The nanobody covers a largely helical patch on a Gnk2-homologous domain-containing protein from flowering plants (Mesangiospermae), a surface that mixes small and bulky hydrophobic side chains with polar ones. Every pose and verdict below is a computer model's reading of the interface, and none is a laboratory measurement.

Target sequence: MMVVKTPLTLVLILALSSELAKGIPNTNLTQVLCNGAQYFKDDPFAISLAYVLAELVSTTPSRQGYDYHNISPYPNAFAYGHAACNNNTTTTSLTKQDCKTCLDSAKDNLLTSCDAQIGGRVLLVDCTMRYEQYPFDD

Starting nanobody: QVQLVESGGGLVQAGDSLRLSCAASGRIFDLVFLGWFRQAPGKERERVASILVRPDEKDYADSVKGRFTISRDNAKRTLYLQMNTLKPEDTAVYYCAALSRSANAYWGQGTQVTVSS

Predicted structure:
């Protein structure tokens, strides 16, 4: 037995092999597109954007197909978002935690690369994230 | 980098008042959203009240308008929820939440509010 009382060795091996062997999720940035127009530092859009991106990271991993679109709830400055994680079961099998990790990296890349801009899109190897001030299909 | 700790929950009777507090510590200077959420058994977590960075932008769920008041004391780094005229349907775990400008979400551990009829 030991599955429930599994020796620390087995638990550590599973955790280590997950980190060392896979390189999953692959968060390498492959594309960045930013809208060149900027919003002001205290613009209410900044708050709407923060809400949308945080929800994309937290909720997308629980959606079927790892694909989620959202809208900020604040009527004075709408932000629109879309996130997706790699869902190809034949080549890569992302767990919910892998999807969250990738999207957290996508969020950081997006805010760093498209700082204070009214729209942006990043493609990482295992996930994508986009935001705009308008509804969009992609 | 932000820690939120709620307090003030408890068991009260319908019609009573309670005041919840949420103490914030850590790197709080970049927070742009502060709010209270609640989750009743078997229900989804819902936003109850929130404050945006702009001083006058408070917002309330329809179910609590006129009964609950959100406020903050920046010197004490504390967010408050004054809950008046409590009803049994207000029974839930109440969570303090914050968002940073970098879209990082922070949550407290929750405080139970139980309103008996």
């Amino acid at each position: 037995m030991m599955v429930v009382k599994t020796p620390l060795t087995l638990v550590l091996i599973l955790a280590l092999s997950s980190e060392l062997a896979k390189g999953i999720p692959n968060t390498n940035l492959t594309q960045v597109l930013c809208n060149g127009a900027q919003y002001f530092k205290d613009d209410p859009f900044a708050i709407s954007l923060a809400y949308v991106l945080a929800e994309l990271v937290s909720t997308t991993p629980s959606r079927q197909g790892y694909d989620y679109h959202n809208i900020s709830p604040y009527p004075n400055a709408f932000a629109y978002g879309h996130a997706a994680c790699n869902n190809n079961t034949t080549t890569t099998s992302l767990t919910k935690q892998d999807c969250k990790t990738c999207l957290d990296s996508a969020k950081d890349n997006l805010l760093t690369s498209c700082d204070a801009q009214i729209g942006g899109r990043v493609l990482l190897v295992d996930c994508t994230m986009r935001y705009e001030q308008y509804p969009f299909d992609d | 980098q932000v820690q939120l700790v709620e307090s003030g929950g408890g068991l009260v009777q319908a019609g009573d008042s309670l005041r919840l507090s949420c103490a914030a510590s850590g790197r709080i200077f970049d927070l742009v959203f502060l709010g209270w959420f609640r989750q009743a058994p078997g229900k989804e977590r819902e936003r109850v009240a929130s404050i945006l960075v702009r001083p006058d932008e408070k917002d309330y769920a329809d179910s609590v308008k006129g009964r609950f008041t959100i406020s903050r004391d920046n010197a004490k780094r504390t967010l408050y929820l004054q809950m008046n005229t409590l009803k049994p349907e207000d029974t839930a775990v109440y969570y303090c939440a914050a968002l940073s400008r970098s879209a990082n979400a922070y949550w407290g551990q929750g405080t139970q509010v139980t309103v008996s009829s």

Residues are numbered sequentially along each chain, not by an antibody scheme. All edits are to the nanobody, and each candidate is built on and compared with the current lead, initially the starting design.

What happens with tyrosine in place of Phe33, a CDR1 residue that rests on the target's Tyr74?

Prediction: Binding is essentially unchanged, and the starting design stays. Tyr33 keeps that contact and also reaches the target's Tyr51, without apparent benefit.

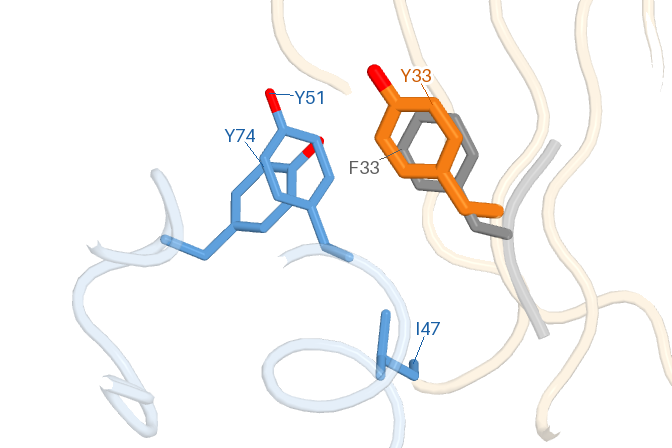
Tyrosine in place of Phe33 near target Ile47, Tyr51 and Tyr74, with the old side chain gray, the new one orange and target residues blue. In every panel, a dashed line is a polar contact in that particular model; the text counts only contacts that most of the models share.

What about tryptophan in place of Leu52 and proline in place of Val53, both in CDR2? Leu52 lies against the target's Tyr74, while Val53 has no steady contact.

Prediction: Affinity increases, and this becomes the current lead. Trp52 spreads over the target's Ile47, Tyr51, Pro73 and Tyr74, and Pro53 meets Ile47, although the nanobody's Phe33 loses Tyr74. A broad ring plausibly suits this hydrophobic patch, but the two edits share the credit.

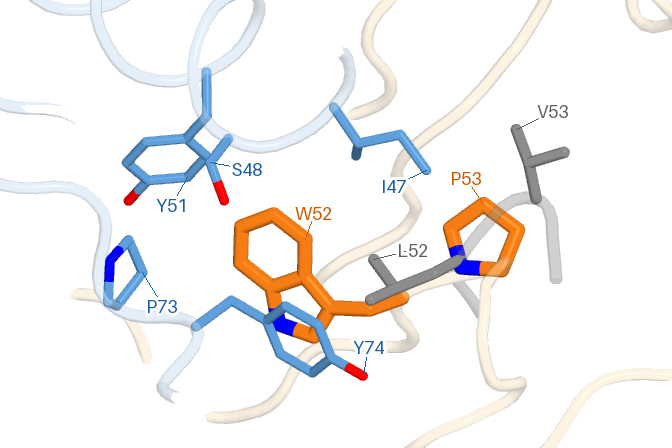
Tryptophan and proline in place of Leu52 and Val53, with target Ile47, Ser48, Tyr51, Pro73 and Tyr74.

How does arginine fare in place of Ser102, a CDR3 residue that grazes the target's Lys107 and Leu111?

Prediction: The candidate is expected to be a stronger binder and takes the lead. Arg102 lies along the target's Leu111 and hydrogen-bonds to Thr112, probably because its long chain and polar tip reach farther than serine can.

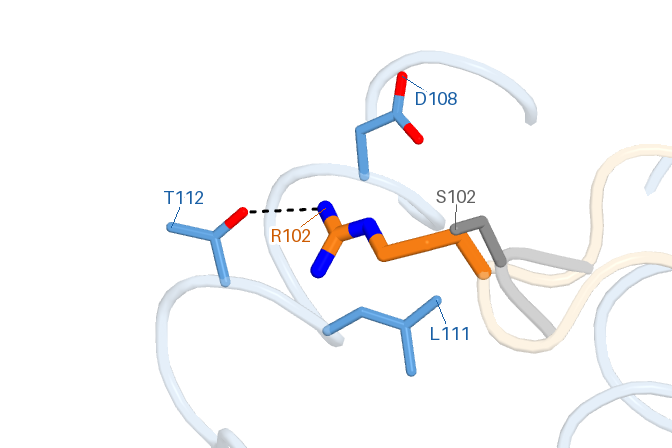
Arginine in place of Ser102, with target Asp108, Leu111 and Thr112.

What follows from tryptophan in place of Asn104, which hydrogen-bonds from CDR3 to the target's Lys107?

Prediction: Affinity decreases sharply, and the edit is dropped. The nanobody can no longer be placed reliably, so new contacts are unknown. The large ring may fit poorly where a small polar group sat.

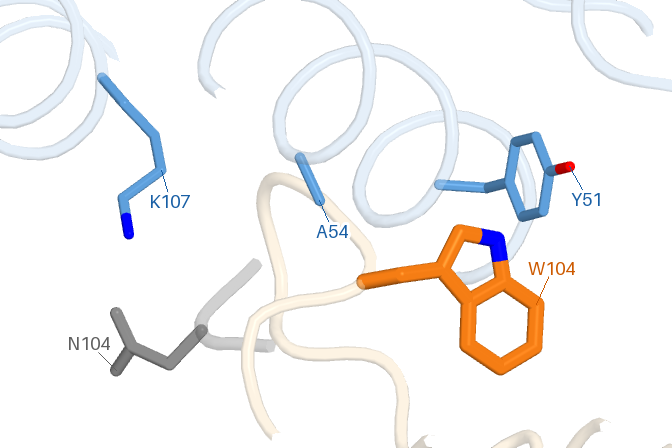
Tryptophan in place of Asn104, overlaid on the current lead's pose, with target Tyr51, Ala54 and Lys107.

What does valine do in place of Leu99, the CDR3 residue set against the target's Ala50 and Tyr51?

Prediction: Binding is greatly improved, and the edit is carried forward. Val99 sits on the target's Ala50 and Ala54, while the nanobody's Arg102 loses its hydrogen bond to target Thr112. A side chain that branches close to the backbone may fit this flat, alanine-lined helix face better than leucine.

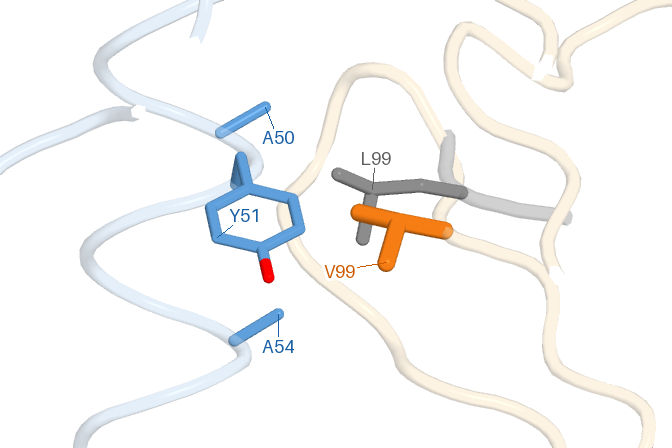
Valine in place of Leu99, with target Ala50, Tyr51 and Ala54.

What of isoleucine in place of Ala103? This CDR3 alanine nestles among the target's Ala50, Leu53, Ala54 and Lys107, and its backbone hydrogen-bonds to that lysine.

Prediction: A much weaker binder is expected, so the current lead stands. No dependable pose emerges. The methyl group of alanine probably fills this hollow already, leaving no room for isoleucine.

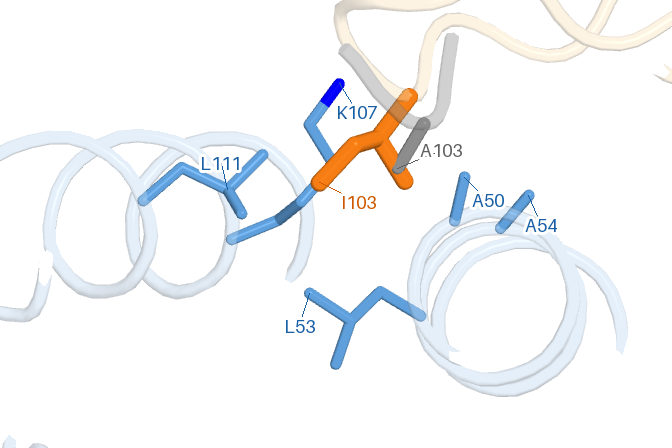
Isoleucine in place of Ala103, overlaid on the current lead's pose, with target Ala50, Leu53, Ala54, Lys107 and Leu111.

How do leucine in place of Phe33, threonine in place of Ser100 and serine in place of Asn104 work together? Phe33 now leans on the target's Tyr51, Ser100 in CDR3 brushes Ala50, and Asn104 hydrogen-bonds to Lys107.

Prediction: Binding is strongly reduced, and none is kept. Leu33 touches the target's Ile47 and Tyr51, Thr100 still brushes Ala50, and Ser104 only skims Lys107. The nanobody's Arg102 regains its bond to target Thr112, but Trp52 loses target Tyr51. Poorer aromatic packing may contribute, though no single edit can be blamed.

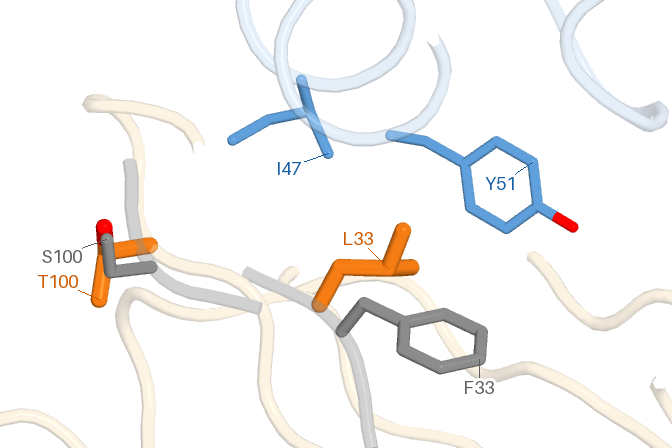
Leucine and threonine in place of Phe33 and Ser100, with target Ile47 and Tyr51.

What results from glycine in place of Arg54, isoleucine in place of Val99 and isoleucine in place of Ala105? In CDR2, the backbone of Arg54 hydrogen-bonds to the target's Tyr74. In CDR3, Val99 covers the target's Ala50 and Ala54, and Ala105 just reaches that same Ala54.

Prediction: Affinity increases, and all three enter the current lead. Gly54 has no steady contact, Ile99 adds the target's Tyr51 to the two alanines, and Ile105 lightly touches target Ala54 and Ser58. Isoleucine at 99 may combine valine's branching with leucine's reach, but its share of the gain is not isolated.

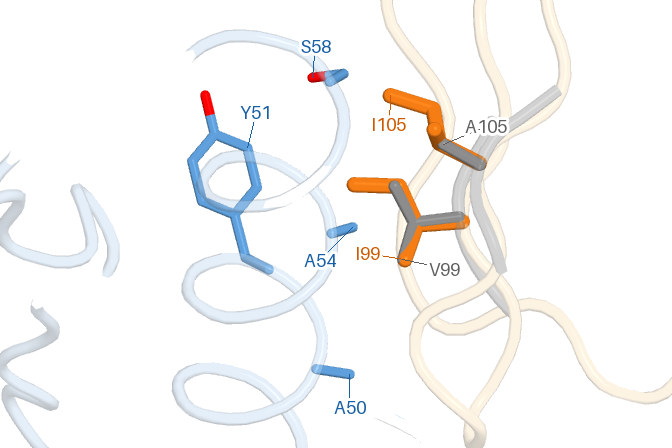
Isoleucines in place of Val99 and Ala105, with target Ala50, Tyr51, Ala54 and Ser58.

What happens with valine in place of Pro55, a CDR2 residue in glancing contact with the target's Ile47?

Prediction: Binding stays about level, and proline remains. Val55 skims the target's Ile47 and Tyr74, probably too lightly to matter.

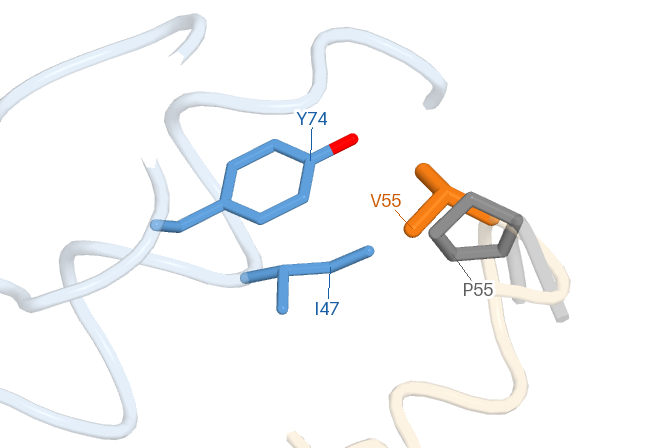
Valine in place of Pro55, with target Ile47 and Tyr74.

What about isoleucine in place of Val32 and glycine in place of Asn104? Val32 presses from CDR1 on the target's Ile47, and Asn104 hydrogen-bonds to Lys107.

Prediction: Affinity decreases steeply, and the pair is discarded. The pose becomes uncertain. Glycine offers no side chain for hydrogen bonding and may loosen CDR3, while isoleucine may crowd the target's Ile47; either could be responsible.

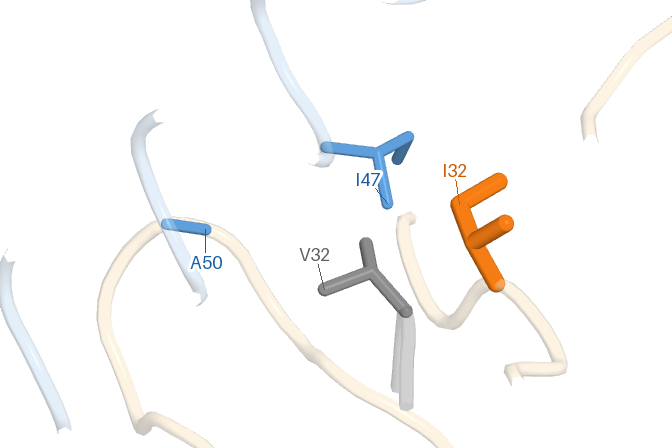
Isoleucine in place of Val32, with target Ile47 and Ala50.

How do leucine in place of Phe33, serine in place of Pro55 and lysine in place of Arg102 fare? Phe33 rests on the target's Tyr51, Pro55 grazes Ile47, and Arg102 lies on Leu111, again hydrogen-bonded to Thr112.

Prediction: This is expected to be a far weaker binder and is set aside. The pose shifts. Leu33 keeps the target's Tyr51, Ser55 has no steady contact, and Lys102 only brushes Lys107 and Leu111. The nanobody's Trp52 loses target Tyr51, as in the earlier Leu33 candidate, hinting that Phe33 supports the aromatic cluster.

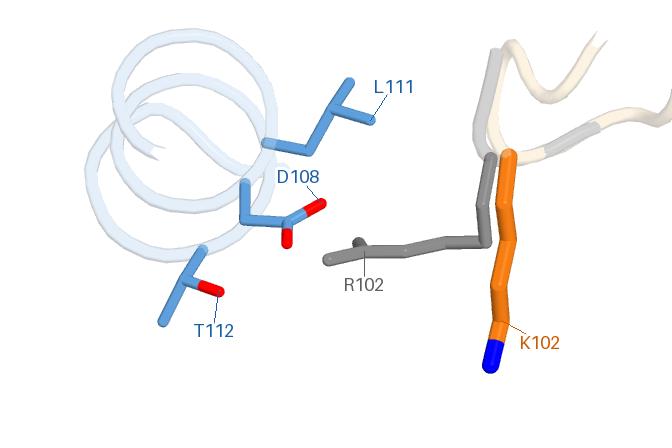
Lysine in place of Arg102, with target Asp108, Leu111 and Thr112.

What comes of isoleucine in place of Trp52, isoleucine in place of Glu57 and valine in place of Ile99? Trp52 covers the target's Ile47, Tyr51 and Pro73, Glu57 in CDR2 has no steady partner, and Ile99 spans Ala50, Tyr51 and Ala54.

Prediction: Binding is heavily reduced, leaving the current lead in place. Ile52 meets the target's Ile47 and Tyr74, Ile57 meets Tyr74, and Val99 keeps only the alanines. Both 52 and 99 thus let go of target Tyr51, a plausible cause, though the edits are not separated.

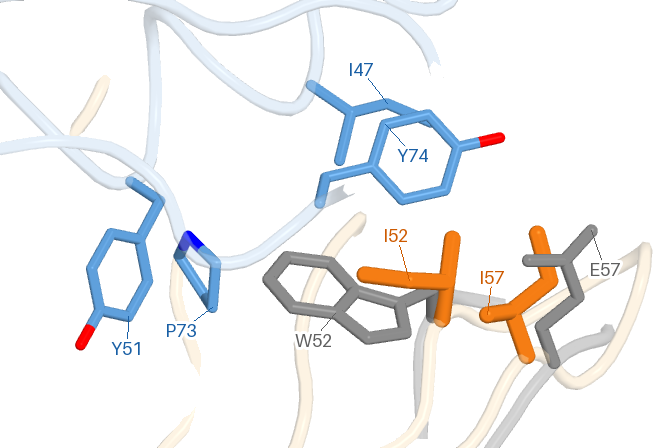
Isoleucines in place of Trp52 and Glu57, with target Ile47, Tyr51, Pro73 and Tyr74.

What does glutamate do in place of Val32, which sits against the target's Ile47?

Prediction: Affinity decreases, so valine stays. Glu32 makes only faint contact with that isoleucine, likely because a charged group prefers water to a hydrocarbon neighbor.

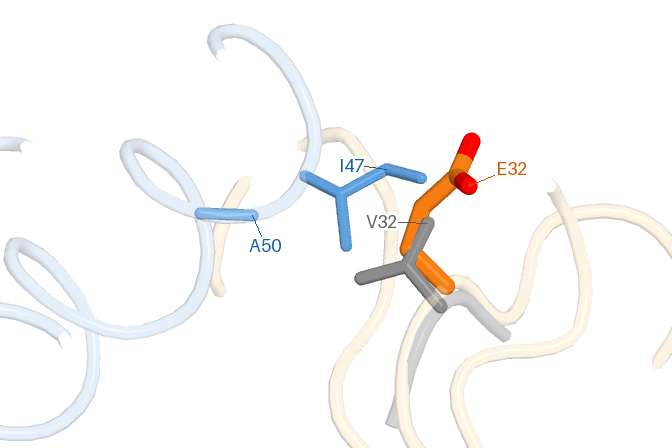
Glutamate in place of Val32, with target Ile47 and Ala50.

What of alanine in place of Pro55, arginine in place of Glu57 and threonine in place of Ala103? Pro55 skims the target's Ile47, Glu57 has no steady contact, and Ala103 occupies the hollow formed by target Ala50, Leu53, Ala54 and Lys107.

Prediction: A much weaker binder is expected, and the edits are dropped. The model settles on no trustworthy pose. Crowding at 103 would fit the earlier isoleucine result, but the CDR2 edits may contribute.

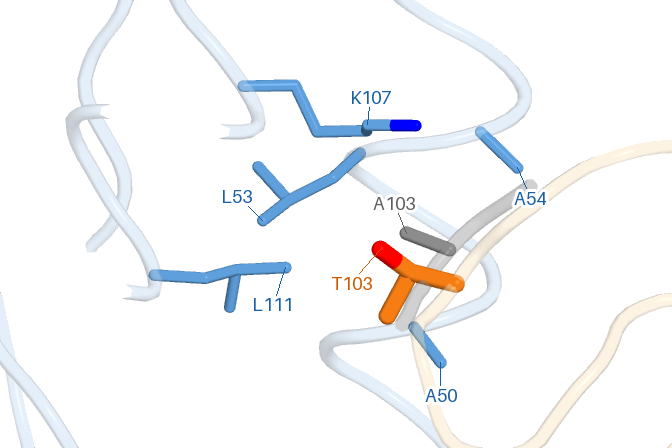
Threonine in place of Ala103, overlaid on the current lead's pose, with target Ala50, Leu53, Ala54, Lys107 and Leu111.

What happens with valine in place of Pro53 and serine in place of Arg102, both starting residues? Pro53 now lacks a steady contact, while Arg102 engages the target's Leu111 and Thr112.

Prediction: Binding is about unchanged, and the current lead holds. Val53 has no steady contact either, and Ser102 merely grazes the target's Lys107 and Leu111. The contacts do not explain why losing arginine costs so little; it may matter less in this design, or valine may compensate.

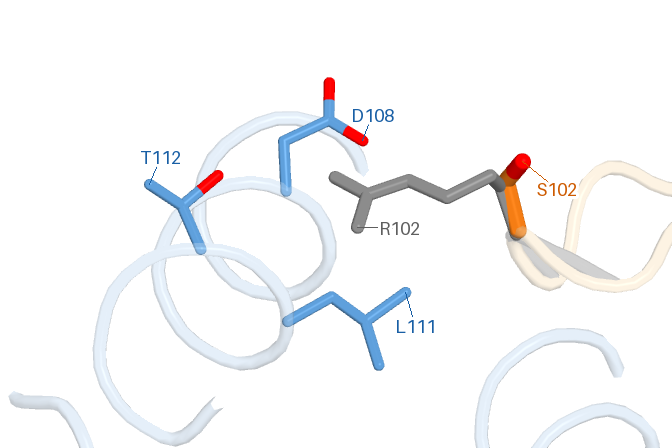
Serine in place of Arg102, with target Asp108, Leu111 and Thr112.

How does serine alone fare in place of Asn104, the hydrogen-bond partner of the target's Lys107?

Prediction: Affinity is much the same, and asparagine is retained. Ser104 also bonds to the lysine, suggesting that either small polar residue serves, and that serine was probably not the main problem in the earlier triple edit.

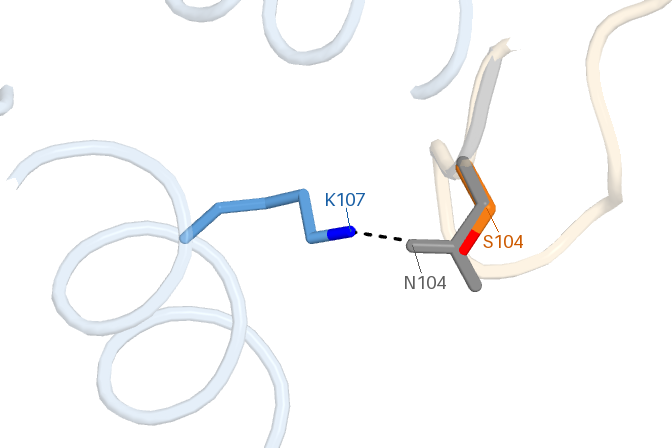
Serine in place of Asn104, with target Lys107.

What follows from alanine in place of Pro55, histidine in place of Ile99 and phenylalanine in place of Ala103? Pro55 brushes the target's Ile47, Ile99 covers Ala50, Tyr51 and Ala54, and Ala103 tucks in beside Leu53 and Lys107.

Prediction: Binding is severely reduced, and nothing is carried forward. No reliable pose is found. Two rings probably cannot fit where compact aliphatic groups meet the helices, though individual effects are unknown.

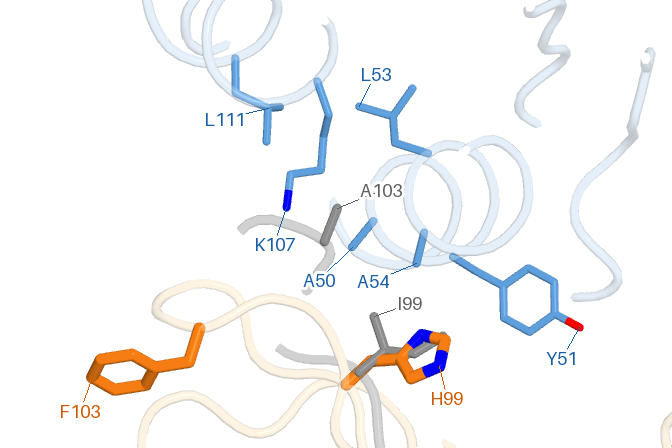
Histidine and phenylalanine in place of Ile99 and Ala103, overlaid on the current lead's pose, with target Ala50, Tyr51, Leu53, Ala54, Lys107 and Leu111.

What about threonine alone in place of Ser100, which lightly touches the target's Ala50?

Prediction: Affinity decreases, and serine stays. Thr100 makes the same faint contact, so the interface offers no explanation; the extra methyl may disturb the shape of CDR3.

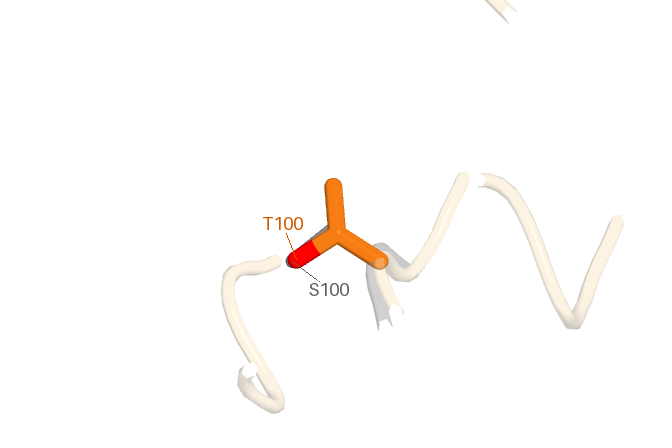
Threonine in place of Ser100, with no target residue near enough to draw.

The best design overall carries Trp52, Pro53, Gly54, Ile99, Arg102 and Ile105. It has a confidently modelled interface and is expected to be a far stronger binder than the starting nanobody.

Final nanobody: QVQLVESGGGLVQAGDSLRLSCAASGRIFDLVFLGWFRQAPGKERERVASIWPGPDEKDYADSVKGRFTISRDNAKRTLYLQMNTLKPEDTAVYYCAAISRRANIYWGQGTQVTVSS

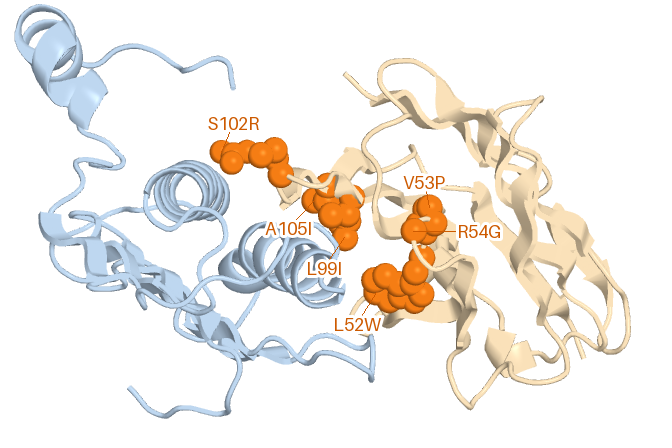
The final complex, with the target pale blue, the nanobody pale orange and side chains that differ from the start as orange spheres.

For this target, the predictions favor close hydrophobic packing around its Ile47, Ala50, Tyr51 and Ala54. On the nanobody, that means valine at 32, aromatic rings at 33 and 52, isoleucine or valine at 99, and alanine in the hollow at 103. A small polar residue at 104 bonds to the target's Lys107. Arginine at 102 reaches target Leu111 and Thr112 but appears dispensable in the final design. The unedited framework also takes part, with Glu44 forming a salt bridge to target Arg63 and Arg47 resting on target Tyr51 and Pro73.

The predictions disfavor extra bulk at 103, tryptophan at 104, glutamate at 32 and threonine at 100. Replacing the rings at 33 or 52 with aliphatic side chains also looks risky, although that evidence comes only from combined edits.